Q: The target is an LXG domain-containing protein, possibly just one domain: MFSKTPVELLLKDFSNLLNKCQSCFDLVTTRRYNEYLAILTTAEAYALAEKAYIRCDQNVELQTQEVADFVNAFDEFYFELKQILFHDNDDLVSFAACLKRMQDEYEGLTASFDLL

The starting binder is a nanobody, numbered sequentially: EVQLVESGGGLVQPGRSLTLSCAASGSSSSFAEYGWYRQAPGKQRELVAAIGRRFTLYADSVKGRFTISRDNAKNSIYLQMNSLRPEDTALYYCARRDSSSKSYAYWGQGTQVTVSS

The two are predicted to dock like this:
Amino acid sequence: MFSKTPVELLLKDFSNLLNKCQSCFDLVTTRRYNEYLAILTTAEAYALAEKAYIRCDQNVELQTQEVADFVNAFDEFYFELKQILFHDNDDLVSFAACLKRMQDEYEGLTASFDLL
Amino acid sequence: EVQLVESGGGLVQPGRSLTLSCAASGSSSSFAEYGWYRQAPGKQRELVAAIGRRFTLYADSVKGRFTISRDNAKNSIYLQMNSLRPEDTALYYCARRDSSSKSYAYWGQGTQVTVSS
Repeated sequence: MFSKTPVELLLKDFSNLLNKCQSCFDLVTTRRYNEYLAILTTAEAYALAEKAYIRCDQNVELQTQEVADFVNAFDEFYFELKQILFHDNDDLVSFAACLKRMQDEYEGLTASFDLL
Repeated sequence: EVQLVESGGGLVQPGRSLTLSCAASGSSSSFAEYGWYRQAPGKQRELVAAIGRRFTLYADSVKGRFTISRDNAKNSIYLQMNSLRPEDTALYYCARRDSSSKSYAYWGQGTQVTVSS
């Protein structure tokens, strides 16, 4: 019945992005992973992030430190993912920490926004 | 080690403009988040504006008057202050945020802005 608010739509965008980042993580941490699939999945994650960014740019109430923290966590995750895909980066601890940070920031966002 | 040096403060009349600069050194990252804080005498330090990779944030009291920007090639952060008011009088600090701790860990010495007739 009710139309979704910009906050509700953004949280859905972030949930979809987080799920895709988990898929990227699972792919590249598998021994002898399919590089084509990993690159495709990474590009899909980036596209989801850009959709979320456009929503934030169009809705000033979404321009908060908590939203910025999630987006920054994704940017760091995305940077580490590219290091794994295109450079000899064996520091999977840092990579896993980036994903954990995204999860934590998402949970913090749901707590900071008054959703019903 | 990260060092931050502010410049551009001074005495200006109400309604005029001023640009603050912050030169960052020690390490460079496009992921770094920076903020401008200010502290008037007898008041708590407050956030004026923040800039990350994708977002800028502003205190309500400065929205529409102040603009934060960055030049990653020069490792510099700027605060353009237009339509200055006496209430903007404060010591202005540049600071760098650590995303992991969610705290500002590095601070400059500050530059004084005084808005008076």

How does it sit?

A: All structures and binding effects here are computed, not measured. The binder covers a largely helical, acidic surface. In CDR1, Phe31 lies against target Asp75, Glu76 and Phe79, while Glu33 sits near target Asp69. In CDR2, Arg53 and Arg54 pair with target Asp75, Phe55 covers a hydrophobic patch, and Leu57 rests on target residues 63–65. In CDR3, Arg97 and Lys102 form salt bridges with target Asp69 and Glu105, respectively. This is our first reference.

Q: Does S99R/K102R help or hurt?

A: It is predicted to hurt. Ser99 has a backbone hydrogen bond to target Arg101, so arginine there might be repelled, but the variant cannot be placed reliably.

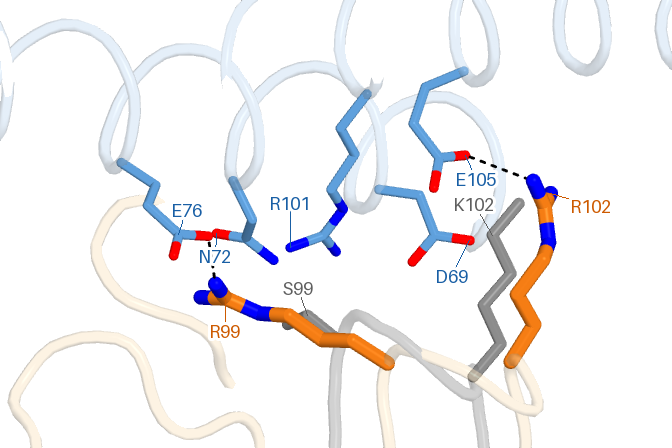
S99R/K102R near target Arg101 and Glu105, with old side chains gray, new ones orange and target residues blue. Only one of the repeated predictions is pictured each time, with dashes for its possible hydrogen bonds; the description keeps to bonds found in a majority of the models.

Q: Is E33Q/G52L/F55M a stronger binder, a weaker one, or no different?

A: A far stronger predicted binder, and the new reference. Gln33 keeps the hydrogen bond to target Gln65 while removing a negative charge beside target Asp69. Leu52 adds packing against target Ala68 and Asn72, and Met55 retains most of the hydrophobic patch. Less repulsion and fuller packing may both contribute.

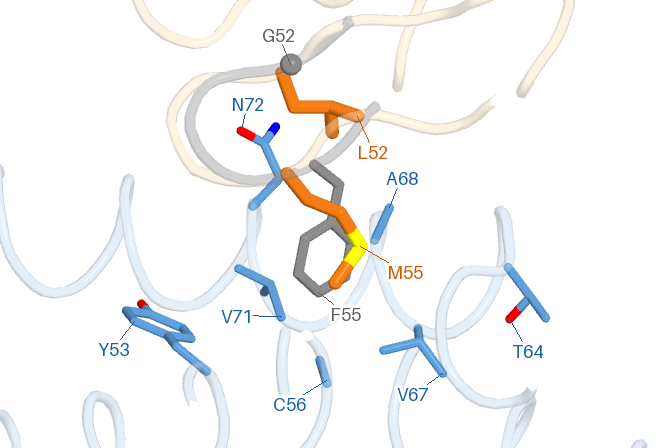
F55M and G52L beside target Val67, Ala68, Val71 and Asn72.

Q: Does F31N/Q33Y/R97S reduce binding?

A: Yes, predicted binding falls sharply. No dependable pose emerges, though removing Phe31's aromatic surface and Arg97's charge could explain the loss.

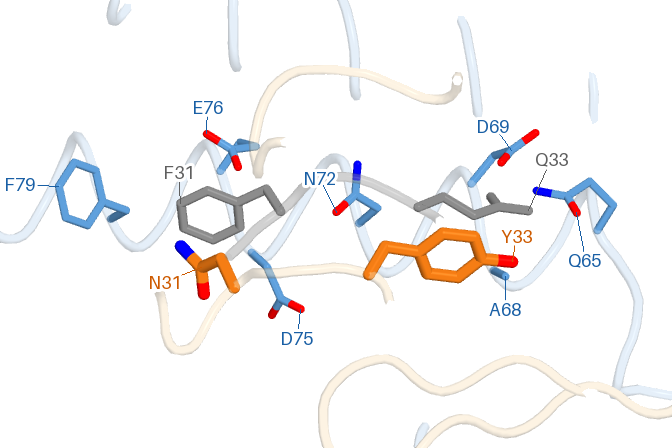
F31N and Q33Y near target Gln65, Asn72 and Phe79.

Q: Would S29D/S100G be worth keeping?

A: Yes, modelled binding improves, making this the reference. Position 29 still has no steady contact, and Gly100 only grazes target Arg101. Neighbouring Ser99 gains a hydrogen bond to target Glu76, perhaps because glycine lets the loop adjust, but neither mutation is isolated.

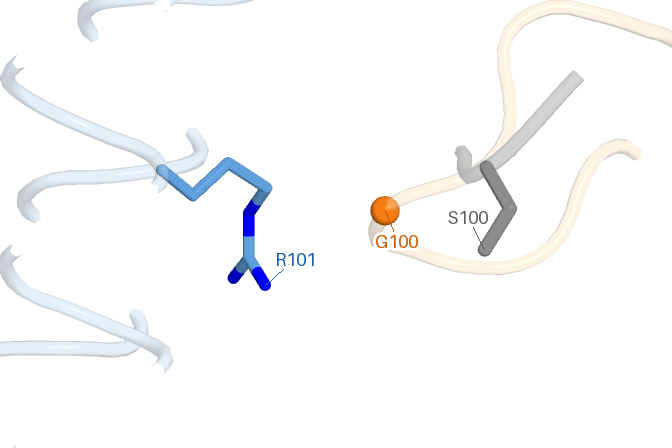
S100G beside target Arg101.

Q: Does R97E/K102R help or hurt?

A: It hurts badly in the prediction. The salt bridges to target Asp69 and Glu105 disappear and the binder shifts, pairing Glu97 with target Lys82 and Arg102 with target Glu35. An acid facing target Asp69 probably disfavors the original pose.

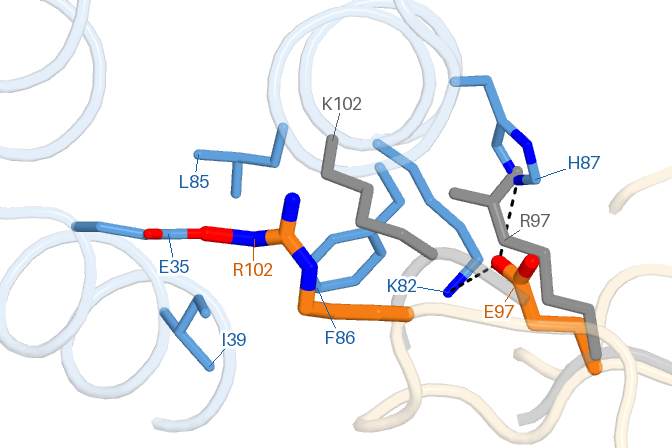
R97E/K102R near target Glu35 and Lys82, with the old binder laid onto the new pose.

Q: Where does F31Y/S99F fall: stronger, weaker or unchanged?

A: Weaker, as modelled. Tyr31 loses its predecessor's contact with target Phe79. Phe99 trades the hydrogen bond to target Glu76 for packing in mostly polar surroundings, which may suit serine better.

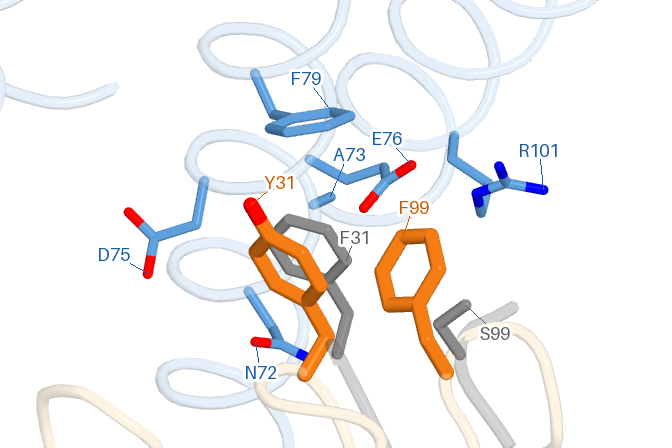
F31Y/S99F near target Glu76, Phe79 and Arg101.

Q: Does L52N/M55W/L57S reduce binding?

A: Yes, a large reduction is predicted. Trp55 adds contact with target Cys56, but Asn52 and Ser57 hardly reach the surface both leucines cover, and Arg54 loses its bridge to target Glu50. Lost nonpolar packing is a plausible cause.

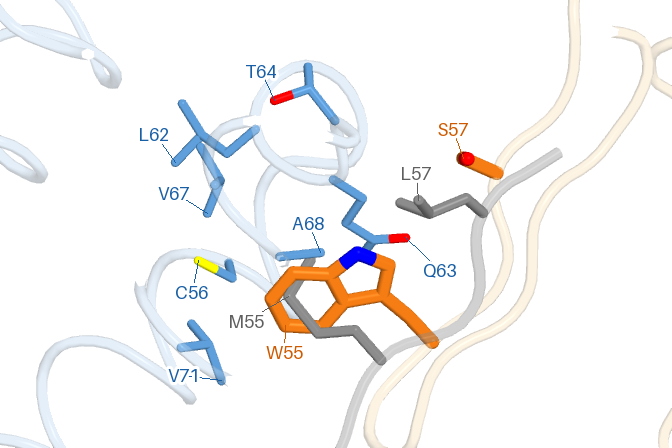
M55W and L57S beside target Cys56, Gln63 and Ala68.

Q: Is Q33M/L52G/S103T worth adopting?

A: Not especially; computed binding barely changes, so the reference stays. Gly52 gives up leucine's packing, while Met33 exchanges a hydrogen bond to target Gln65 for contact with target Ala68, possibly compensating. Position 103 remains out of steady contact.

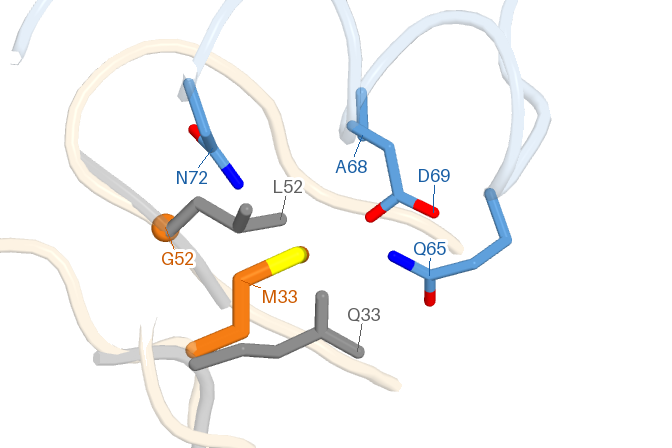
Q33M and L52G near target Gln65, Ala68 and Asn72.

Q: Does L57W/R97N help or hurt?

A: It hurts predicted binding greatly. Asn97 cannot form arginine's salt bridge to target Asp69, and tryptophan may be too bulky for Leu57's site, though the pose is too uncertain to tell.

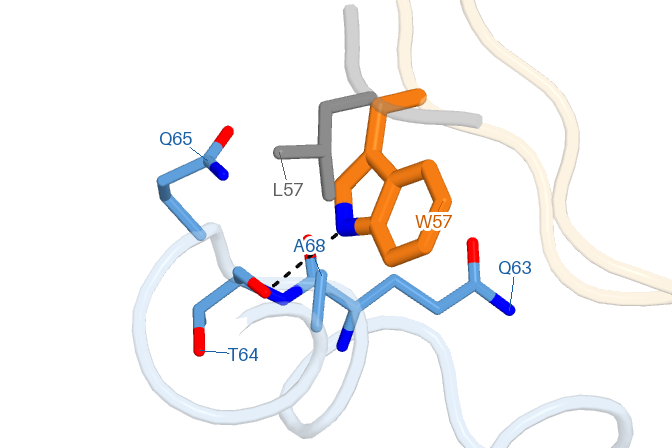
L57W beside target Gln63, Thr64 and Gln65.

Q: Is R54N/R97K stronger, weaker or unchanged?

A: Far weaker by prediction, with no trustworthy pose. Asn54 lacks the charge and reach with which Arg54 engages target Glu50, Tyr53 and Asp75. Lys97 stays positive but may not reproduce arginine's geometry.

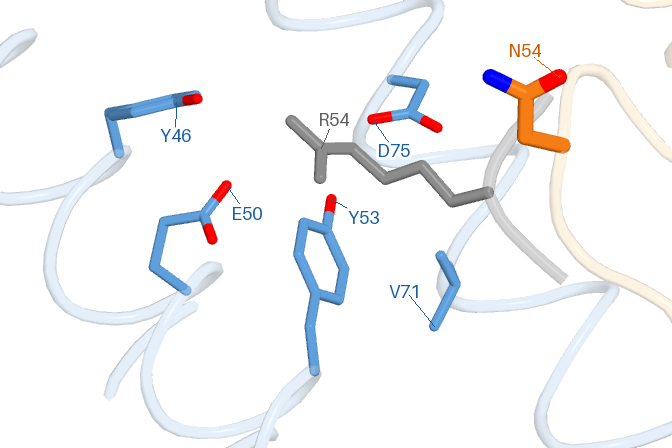
R54N near target Glu50, Tyr53 and Asp75, with the variant laid onto the earlier pose.

Q: Does L57Y/G100D reduce binding?

A: Yes, modelled binding drops steeply. The contacts explain little: Tyr57 keeps leucine's partners and adds a hydrogen bond to target Gln65, while Asp100, like glycine, just brushes target Arg101. Lost flexibility or added negative charge might matter.

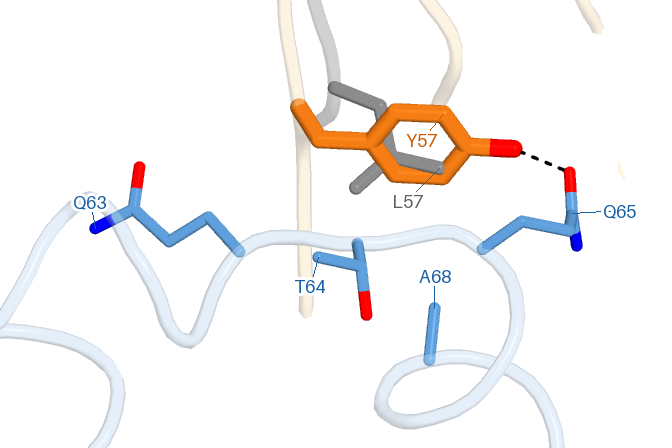
L57Y beside target Gln63, Gln65 and Ala68.

Q: Would Q33E/L52G be worth keeping?

A: No, expected binding declines. Leu52's packing goes, and Glu33 returns a negative charge beside target Asp69. Since Gly52 is tolerated in the Met33 variant, repulsion is a likely contributor.

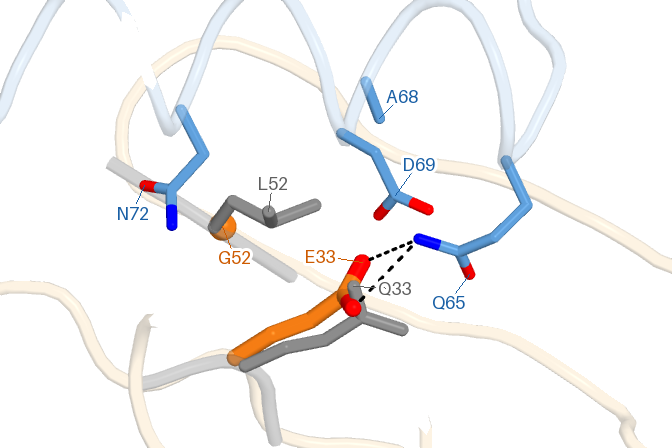
Q33E/L52G near target Ala68, Asp69 and Asn72.

Q: Does Q33Y/R53H/L57Y help or hurt?

A: It is predicted to hurt severely. Tyr33 swaps target Gln65 for hydrogen bonds to target Ala68, Asp69 and Asn72, and His53 bonds to target Asp75, but Tyr57 loses nearly all of leucine's packing. The extra polar contacts apparently cannot offset a poorer fit.

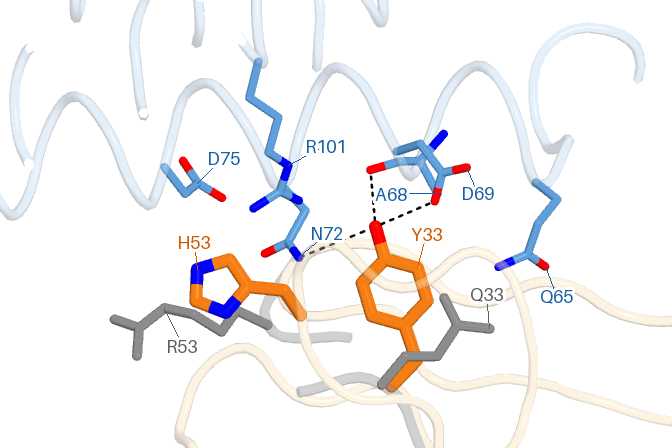
Q33Y and R53H near target Asp69, Asn72 and Asp75.

Q: How would you sort F31Y/R54W: stronger, weaker or unchanged?

A: Weaker, as computed. Tyr31 keeps phenylalanine's contacts. Trp54 preserves packing against target Tyr53, Val71 and Asp75 but forfeits the salt bridges to target Glu50 and Asp75, suggesting this acidic site prefers a positive residue.

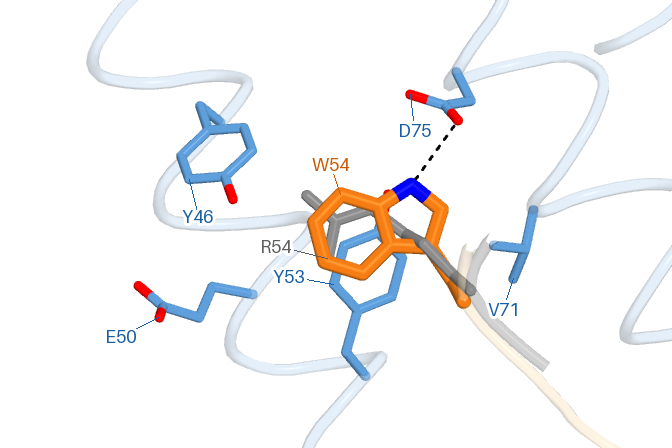
R54W among target Glu50, Tyr53 and Asp75.

Q: Does S30R/R54K reduce binding?

A: No, predicted binding increases, and this becomes the reference. Arg30 reaches target Phe79, where serine has no steady contact. Lys54 keeps arginine's packing without its salt bridges, while Arg53 gains a bridge to target Asp75. Either mutation could be responsible.

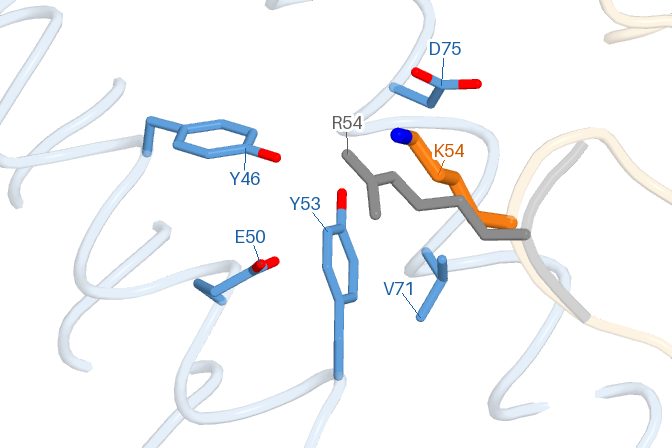
R54K among target Tyr53, Val71 and Asp75.

Q: Is L57V/K102N worth adopting?

A: No, modelled binding declines. The shorter Val57 loses target Gln63 and Ala68, and neutral Asn102 loses lysine's bridges to target Asp69 and Glu105. Both losses may count.

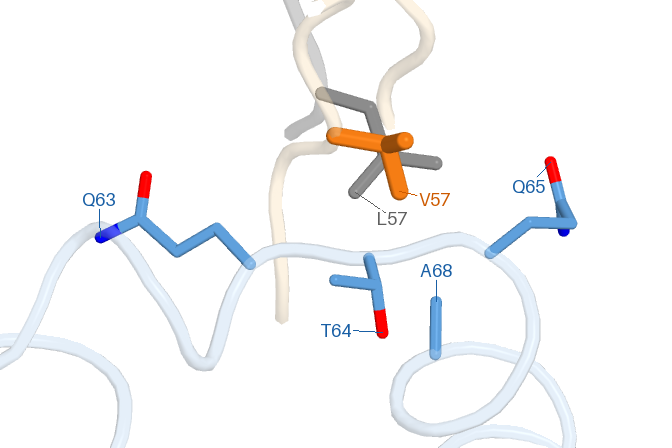
L57V beside target Gln63, Thr64, Gln65 and Ala68.

Q: Does L52G/R53I/K54R help or hurt?

A: It hurts, according to the prediction. Arg54 recovers its bridges to target Glu50 and Asp75, but that seems insufficient when Gly52 sheds leucine's packing and Ile53 touches target Asp75 without pairing with its charge.

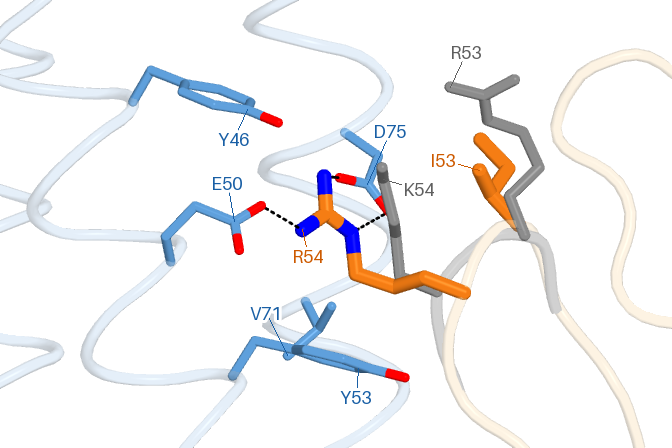
K54R and R53I near target Glu50 and Asp75.

Q: Is Q33E/R53G stronger, weaker or unchanged?

A: Far weaker in predicted binding. Glu33 again faces target Asp69, and Gly53 loses arginine's packing and salt bridge with target Asp75. Both make the binder more negative, probably a poor match for this surface.

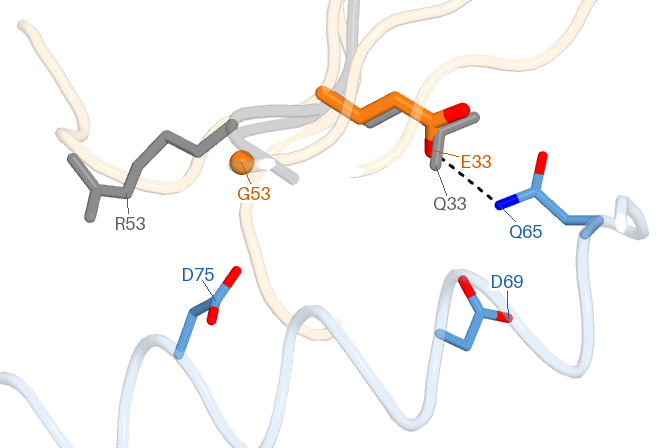
Q33E/R53G near target Gln65, Asp69 and Asp75.

Q: Which design is best overall?

A: The one carrying S29D/S30R/E33Q/G52L/R54K/F55M/S100G, predicted to bind far better than the start, with a confidently modelled interface: EVQLVESGGGLVQPGRSLTLSCAASGSSDRFAQYGWYRQAPGKQRELVAAILRKMTLYADSVKGRFTISRDNAKNSIYLQMNSLRPEDTALYYCARRDSGSKSYAYWGQGTQVTVSS

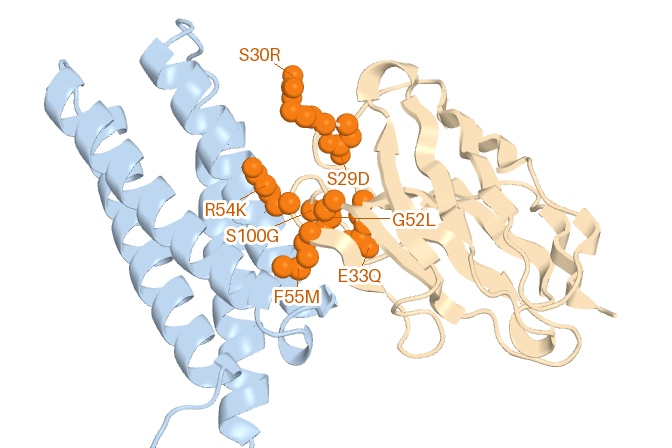
The final complex, with the target pale blue, the binder pale orange and side chains that differ from the start as orange spheres.

Q: What does this target want from a binder?

A: The predictions favor positive side chains facing its acids: Arg53 and Lys54 near target Asp75, Arg97 at target Asp69, and Lys102 between target Asp69 and Glu105. They also favor Phe31 and Arg30 against target Phe79, with nonpolar Leu52, Met55 and Leu57 around target Ala68. Neutral Gln33 and Ser99 supply hydrogen bonds to target Gln65 and Glu76, respectively.

Variants fare worse with acids at binder positions 33, 97 or 100, with positive charge removed from 53, 54, 97 or 102, or with Leu57 made smaller or aromatic. Because the mutations come in groups, each single-position preference remains an inference.